Side-chain changes in a nanobody against a YolD-like protein

The target was a YolD-like family protein from Bacillaceae, possibly a single domain of it. All structures here were predicted, and every change in binding was scored by a computational model, not measured.

Target sequence: MIRDRGLKKWKGFFMPEHISMLNKCYVDGKKLKKPVIDEQEFEEIGVIVMESLNYLVQIKLTVWQEGYFKYHSGVVSKVDQLMKYILLEIEGRNERIMIGNITGAERI

Starting nanobody (VHH) sequence: QLQLQESGPGLVKPSETLSLTCTVSGGSISDGWYQWGWIRQPPGKGLEWIGHINYIGYTKYNPSLENRVTISVDTSKNQFSLKLSSVTAADTAVYYCARIRLLLFSGVEVDDRGQGTLVTVSS

Structure prediction before any mutation:
Amino acid sequence: MIRDRGLKKWKGFFMPEHISMLNKCYVDGKKLKKPVIDEQEFEEIGVIVMESLNYLVQIKLTVWQEGYFKYHSGVVSKVDQLMKYILLEIEGRNERIMIGNITGAERI
Amino acid sequence: QLQLQESGPGLVKPSETLSLTCTVSGGSISDGWYQWGWIRQPPGKGLEWIGHINYIGYTKYNPSLENRVTISVDTSKNQFSLKLSSVTAADTAVYYCARIRLLLFSGVEVDDRGQGTLVTVSS
């Protein structure tokens, strides 16, 4: 018997958009799991991001997006502490990248 | 244990170039965790950033000094240097070299510094 808790379970367990997102996550079985970045790795990323901001130099970021790693190269033009994102300027356009999705950074 | 040691002339004539070297021991300038900076304190006054450099050679300078300052790094000697041109008596100060970190959200942290060296600009 889960019907009474089934209504609350239905709202917490089963939503059409939630099911669609789950199906998206399991498509073809090749999706990677989001890596866990420990504090030291995050601090290393932070140093490289801040060098780009301070020295106006290009860096390469590895960004986790919807089951895949994507790579962006550019110059950090803004770091927003409150909203936890950066702006990466790529060929004159700013890309908004959530800090929590950055999994690697390299100096170029 | 990391040590930073400033070296260079303690007396510089007006209009000449102040030149200092920081020798790093017990750690590597090529460590990408850190950046390297110069700070000064004129007698009876507060600390003033001069600028900083990373191991690749990229720099950021205090805007008030940037037309007179050059900071350089020599990773093969584990040293970095300061040149400040066209000095006047206002440049008399204790000069410190420092190991720093650029921190996400927090700006600049001084991790360690030398004992400082007094440079007097005088005829």
């Amino acid at each position: 018997m889960i019907r009474d808790r089934g209504l609350k379970k239905w709202k917490g367990f089963f939503m059409p958009e939630h099911i669609s997102m789950l199906n998206k996550c399991y498509v073809d079985g090749k999706k990677l799991k989001k890596p866990v970045i420990d504090e030291q790795e995050f601090e290393e990323i932070g140093v490289i991001v801040m060098e780009s901001l301070n020295y106006l130099v290009q860096i390469k970021l590895t960004v986790w997006q919807e089951g895949y790693f994507k790579y962006h190269s550019g110059v950090v033009s803004k770091v927003d502490q409150l909203m936890k994102y950066i702006l990466l300027e790529i060929e004159g356009r700013n890309e908004r990248i959530m800090i929590g999705n950055i999994t690697g950074a390299e100096r170029i | 244990q990391l040590q930073l040691q400033e070296s260079g002339p303690g007396l510089v004539k007006p209009s000449e170039t102040l030149s200092l070297t920081c020798t790093v021991s017990g750690g590597s300038i090529s460590d990408g965790w850190y950046q390297w900076g110069w700070i000064r304190q004129p007698p009876g006054k507060g600390l003033e950033w001069i600028g900083h450099i990373n191991y690749i050679g990229y720099t950021k300078y205090n805007p008030s000094l940037e037309n007179r300052v050059t900071i350089s790094v020599d990773t093969s000697k584990n040293q970095f240097s300061l040149k400040l041109s066209s000095v006047t008596a206002a440049d008399t100060a204790v000069y410190y070299c420092a190991r720093i970190r650029l921190l996400l959200f927090s700006g600049v942290e001084v991790d360690d510094r030398g004992q400082g060296t007094l440079v007097t600009v005088s005829s």

Residues are numbered sequentially along each chain, not by an antibody scheme. Both chains have an Asn54 and a Tyr55.

The starting design sat mainly along the target's helical stretch from Phe42 to Tyr55. In CDR1, the backbone of Gly32 hydrogen-bonded to target Arg107, while Trp33 lay against target Gln40, Glu43 and Glu44. Binder Gln35, with His52, Asn54, Tyr58 and Lys60 of CDR2, gathered around target Tyr55, and this group made hydrogen bonds to target Glu51, Asn54 and Tyr55. In CDR3, Arg101 formed a salt bridge with target Glu43, and Leu102 rested on the helix around target Met50 and Glu51. Binder Leu104 and Phe105 covered a largely nonpolar patch made of target Phe42, Met50, Val79, Gln81 and Ile99. Each variant was made from the running best and compared with it.

1. Leu104→Trp, in CDR3, scored above the starting design. The leucine had touched target Phe42, Met50, Val79 and Ile99. With a shift in pose, the tryptophan gave up Met50, kept the others and reached target Ile45, Gly46 and Val49, also hydrogen-bonding to the backbone of Phe42. The broad indole probably filled this nonpolar surface more completely, helped by the room that a glycine leaves on a helix. This variant became the running best.

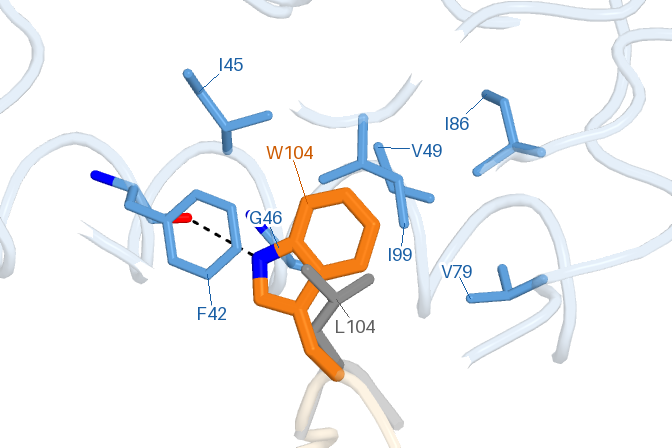
Leu104→Trp near target Phe42, Ile45, Gly46, Val49 and Ile99, with the old binder laid onto the new pose, the old side chain gray, the new one orange and target residues blue. These views use one predicted model apiece and draw its polar contacts as dashes; a bond that most other predictions lack is treated as absent in the text.

2. Tyr34→Asp, in CDR1, was far inferior by the score and was dropped. The tyrosine had only grazed target Arg5, yet the variant could not be placed reliably on the target. So slight a contact does not explain the loss, though the ring may have supported the binder's own loops in a way that a small, charged side chain could not.

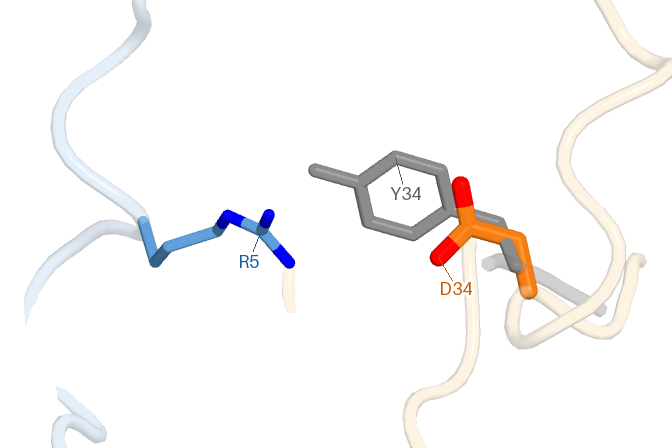
Tyr34→Asp beside target Arg5, with the variant laid onto the earlier design's pose.

3. Gly32→Ala, in CDR1, scored about level with the running best. Both residues hydrogen-bonded to target Arg107 through the backbone, an interaction that needs no side chain. The added methyl group seemed to fit without contributing anything, and glycine stayed.

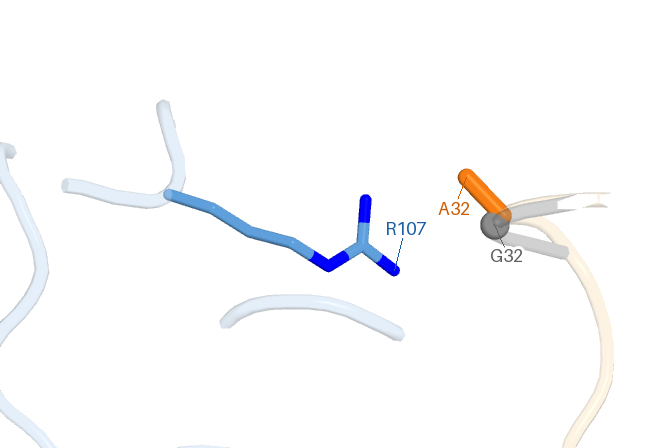
Gly32→Ala beside target Arg107.

4. Trp33→Asp, also in CDR1, was computed to be unfavorable. The tryptophan had spread over target Arg5, Glu43, Glu44 and Val47, whereas the aspartate put a negative charge close to Glu44. The pose shifted, and binder Trp104 and Phe105 left target Val79, gaining a backbone hydrogen bond to target Gln81 and contact with target Phe42, respectively. Lost packing and charge repulsion were the likely costs, and Trp33 was retained.

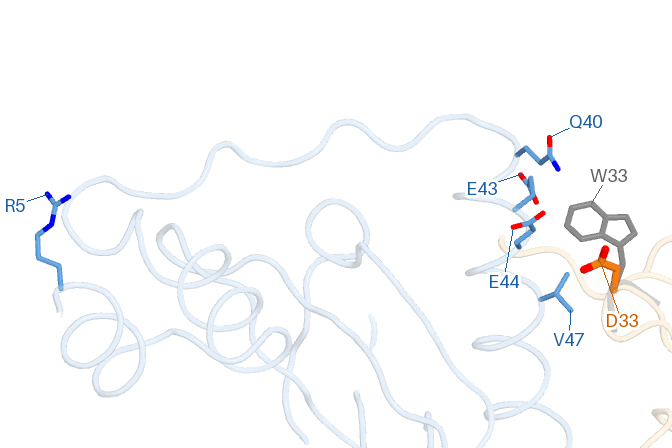
Trp33→Asp among target Arg5, Gln40, Glu43, Glu44 and Val47.

5. Leu103→Ser, in CDR3, was superior by the score. Neither residue did more than brush target Met50, but the neighbours rearranged. Binder Trp104 gained contact with Met50 and a backbone hydrogen bond to target Gln81, while losing its bond to the backbone of target Phe42. Binder Phe105 reached Phe42, and both aromatic residues left target Val79. This mixed exchange gives no clear cause, although a small polar residue may have let the loop settle better. Ser103 was carried forward alongside Trp104.

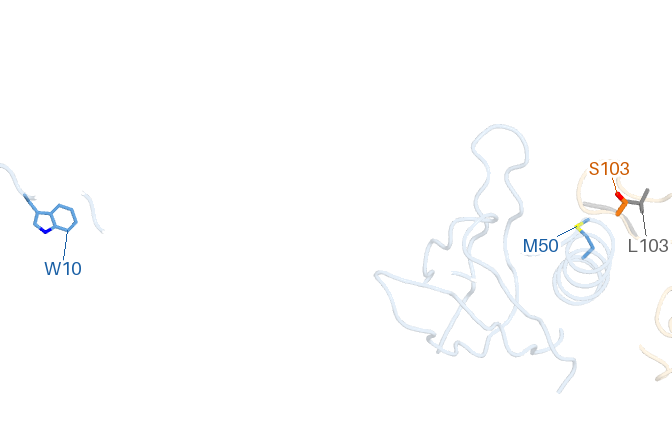
Leu103→Ser near target Trp10 and Met50.

6. Tyr58→Val, in CDR2, scored below the running best and was not kept. Valine touched the same target residues as tyrosine, Tyr55 and Val57, so no partner was lost outright. A short, branched side chain probably covered them less fully than a flat aromatic ring.

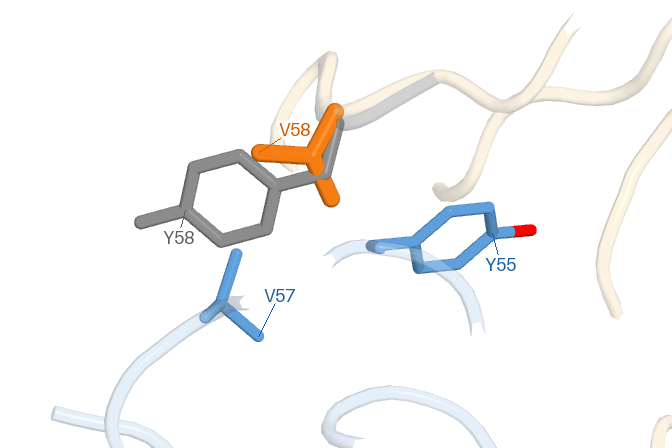
Tyr58→Val against target Tyr55 and Val57, with the old binder laid onto the new pose.

7. Arg101→Tyr, in CDR3, was computed to be strongly unfavorable. In the running best the arginine lay against target Val47, and with tyrosine no dependable pose emerged. Arginine had paired with target Glu43 in the starting design, so a flexible, positive side chain may have suited this acidic helix better than a rigid, neutral ring. Arg101 stayed.

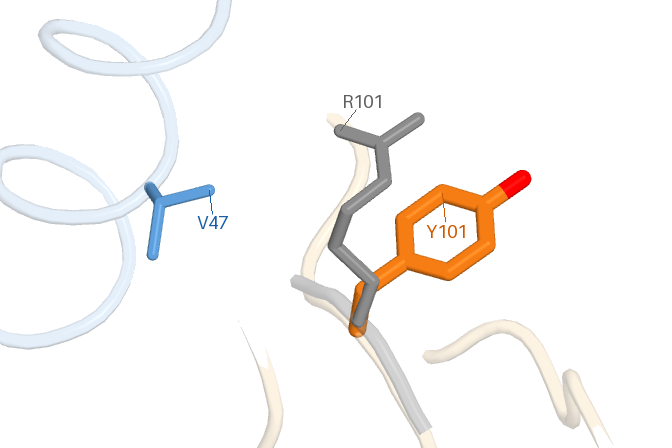
Arg101→Tyr beside target Val47, with the variant laid onto the earlier design's pose.

8. Lys60→Asn, in CDR2, scored far below the running best and was discarded. The lysine had hydrogen-bonded to target Asn54 and lain against both that residue and target Tyr55. The variant's position on the target was uncertain. Asparagine can also donate hydrogen bonds, but it is shorter and uncharged, and it may have been unable to span the gap.

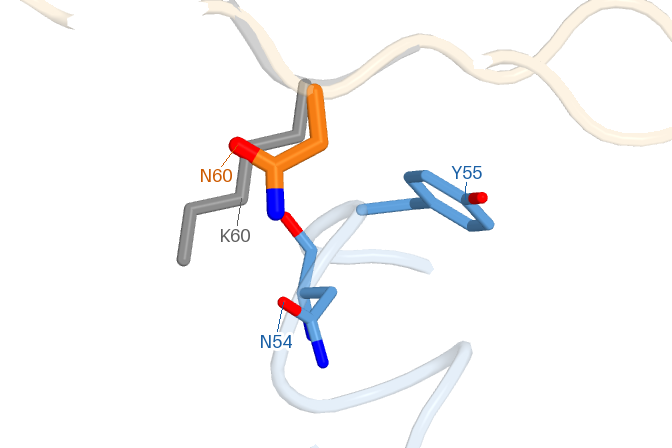
Lys60→Asn near target Asn54 and Tyr55, with the variant laid onto the earlier design's pose.

9. Thr59→Lys, in CDR2, was computed to be roughly neutral. Both residues made only glancing contact with target Tyr55, so the added length and charge apparently found no partner. The running best kept its threonine.

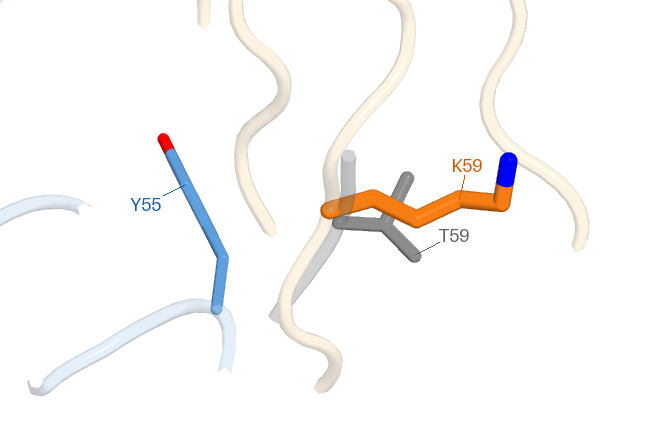
Thr59→Lys near target Tyr55.

10. Phe105→Thr, in CDR3, was computed to be favorable. The phenylalanine had leaned on target Phe42 and Gln81. Threonine gave up that packing and hydrogen-bonded to target Glu43, and binder Ser103 gained a hydrogen bond to the same glutamate. Hydroxyl groups are good donors to a carboxylate, and this pairing seems to have been worth more than the ring's contacts. Thr105 joined Ser103 and Trp104 in the running best.

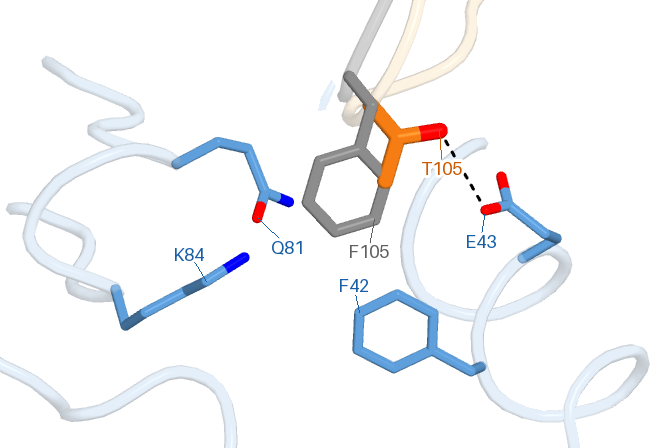
Phe105→Thr among target Phe42, Glu43, Gln81 and Lys84.

11. Thr105→Asn was inferior by the score. The asparagine only skimmed target Gln81, and the hydrogen bonds from binder positions 103 and 105 to target Glu43 both disappeared. Binder Trp104 traded contact with target Met50 for a bond to the backbone of target Phe42, and binder Ile56 met target Arg107. Polarity alone was apparently not enough, and the placement of threonine's hydroxyl probably mattered. Thr105 was retained.

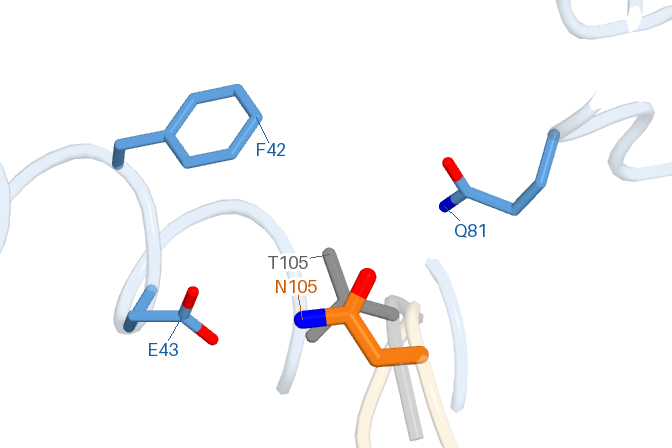
Thr105→Asn near target Phe42, Glu43 and Gln81.

12. Tyr58→Phe left the score about unchanged. Phenylalanine lay against target Tyr55 and Val57 just as tyrosine had. Taken with the loss on changing to valine, this suggested that the aromatic ring did the work at this CDR2 position and that the hydroxyl was dispensable. Tyr58 remained in place.

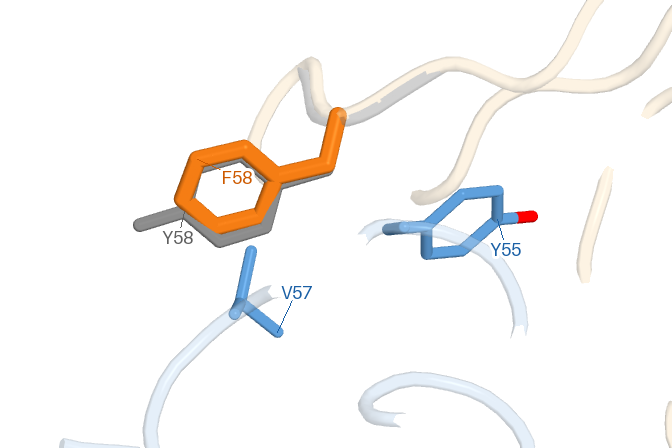
Tyr58→Phe against target Tyr55 and Val57.

13. Trp104→Tyr scored far below the running best and was set aside. The tryptophan had contacted target Phe42, Ile45, Gly46, Val49, Met50 and Ile99, with a backbone hydrogen bond to target Gln81. Tyrosine yielded no trustworthy pose. Its smaller ring and polar tip may have matched the nonpolar patch poorly. Since leucine had also scored below tryptophan, the indole's size and shape seemed to count for more than being merely aromatic or hydrophobic.

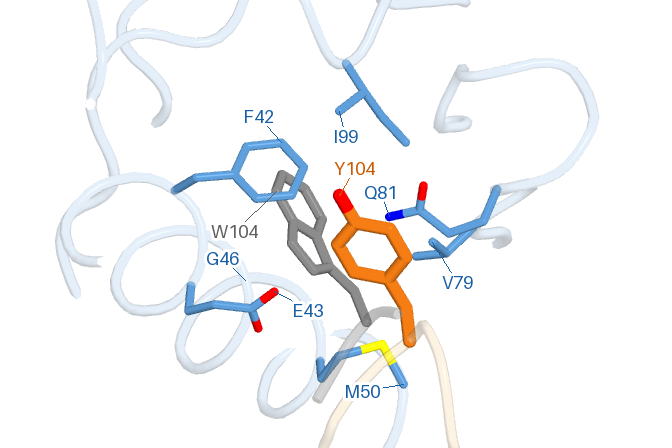
Trp104→Tyr near target Phe42, Gly46, Met50, Gln81 and Ile99, with the variant laid onto the earlier design's pose.

14. Gly32→Val was computed to be highly unfavorable. Glycine's backbone had bonded to target Arg107, but the valine variant could not be positioned with confidence. Because alanine had been tolerated, the likely trouble was valine's branched bulk, which could crowd the site or strain the CDR1 backbone. Glycine was kept.

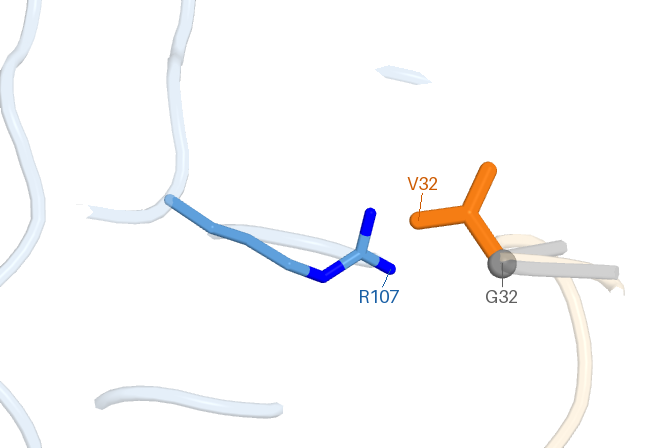
Gly32→Val beside target Arg107, with the variant laid onto the earlier design's pose.

15. Lys60→Ser was far inferior by the score. It removed the side chain that had bonded to target Asn54 and touched target Tyr55, and the predicted arrangement became unreliable. Serine and asparagine, both short and neutral, had fared alike, which pointed to lysine's reach, its charge or both. Lys60 stayed.

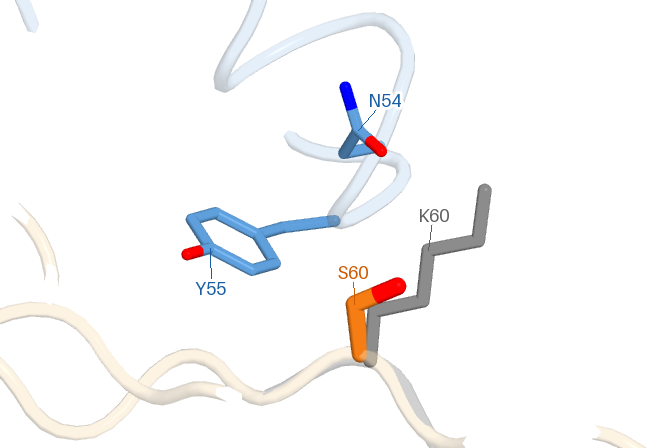
Lys60→Ser near target Asn54 and Tyr55, with the variant laid onto the earlier design's pose.

16. Leu102→Phe, in CDR3, scored far below the running best. Phenylalanine met the same target residues as leucine, namely Met50, Glu51, Asn54 and Tyr55, but the loop around it changed. Binder Arg101 lost target Val47, binder Ser103 lost its bond to target Glu43, and binder Trp104 lost Met50 while gaining a bond to the backbone of target Phe42. The larger ring probably fitted only by displacing its neighbours, and leucine was retained.

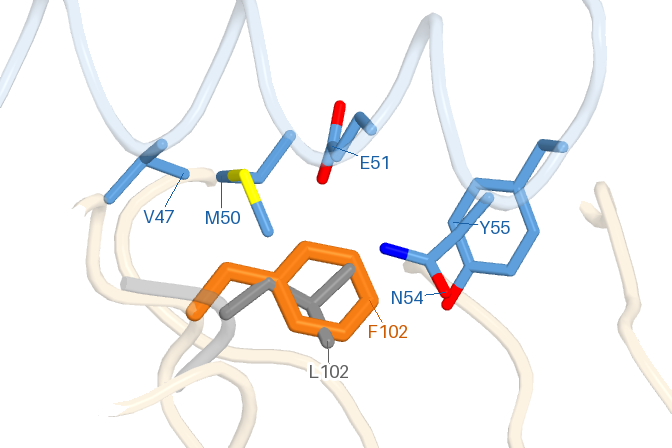
Leu102→Phe among target Val47, Met50, Glu51, Asn54 and Tyr55, with the old binder laid onto the new pose.

The best design overall was variant 10, carrying Leu103→Ser + Leu104→Trp + Phe105→Thr. It scored far above the starting design, and its interface was predicted with confidence.

Final sequence: QLQLQESGPGLVKPSETLSLTCTVSGGSISDGWYQWGWIRQPPGKGLEWIGHINYIGYTKYNPSLENRVTISVDTSKNQFSLKLSSVTAADTAVYYCARIRLSWTSGVEVDDRGQGTLVTVSS

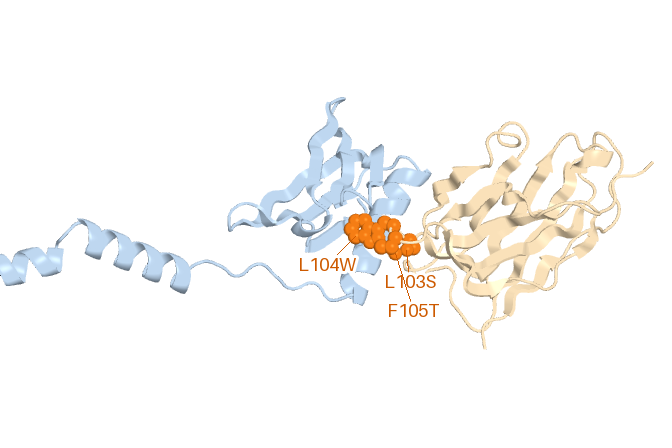
The whole final complex, with the target pale blue, the binder pale orange and the side chains of binder Ser103, Trp104 and Thr105 as orange spheres.

Against this target, the predictions favored a CDR3 with one large nonpolar anchor between small hydroxyl-bearing residues. Tryptophan at 104 covered the patch around target Phe42, Gly46, Met50 and Ile99, while serine at 103 and threonine at 105 hydrogen-bonded to target Glu43. Arginine at 101 formed a salt bridge with that same glutamate in the final design, and leucine at 102 fitted against the helix.

Outside CDR3, the predictions favored glycine or alanine at binder position 32, tryptophan at 33, an aromatic ring at 58 and lysine at 60. They also favored keeping Tyr34, despite its slight contact. Binder Gln35, His52 and Asn54 supplied hydrogen bonds to target Glu51 and Tyr55 in both the starting and final designs, but were never varied.

The changes to avoid, by the same predictions, were aspartate at binder position 33 or 34, branched bulk at 32, a short side chain at 58 or 60, an aromatic ring at 101 or 102, a smaller anchor at 104, and a residue at 105 that gave up the hydrogen bond to target Glu43.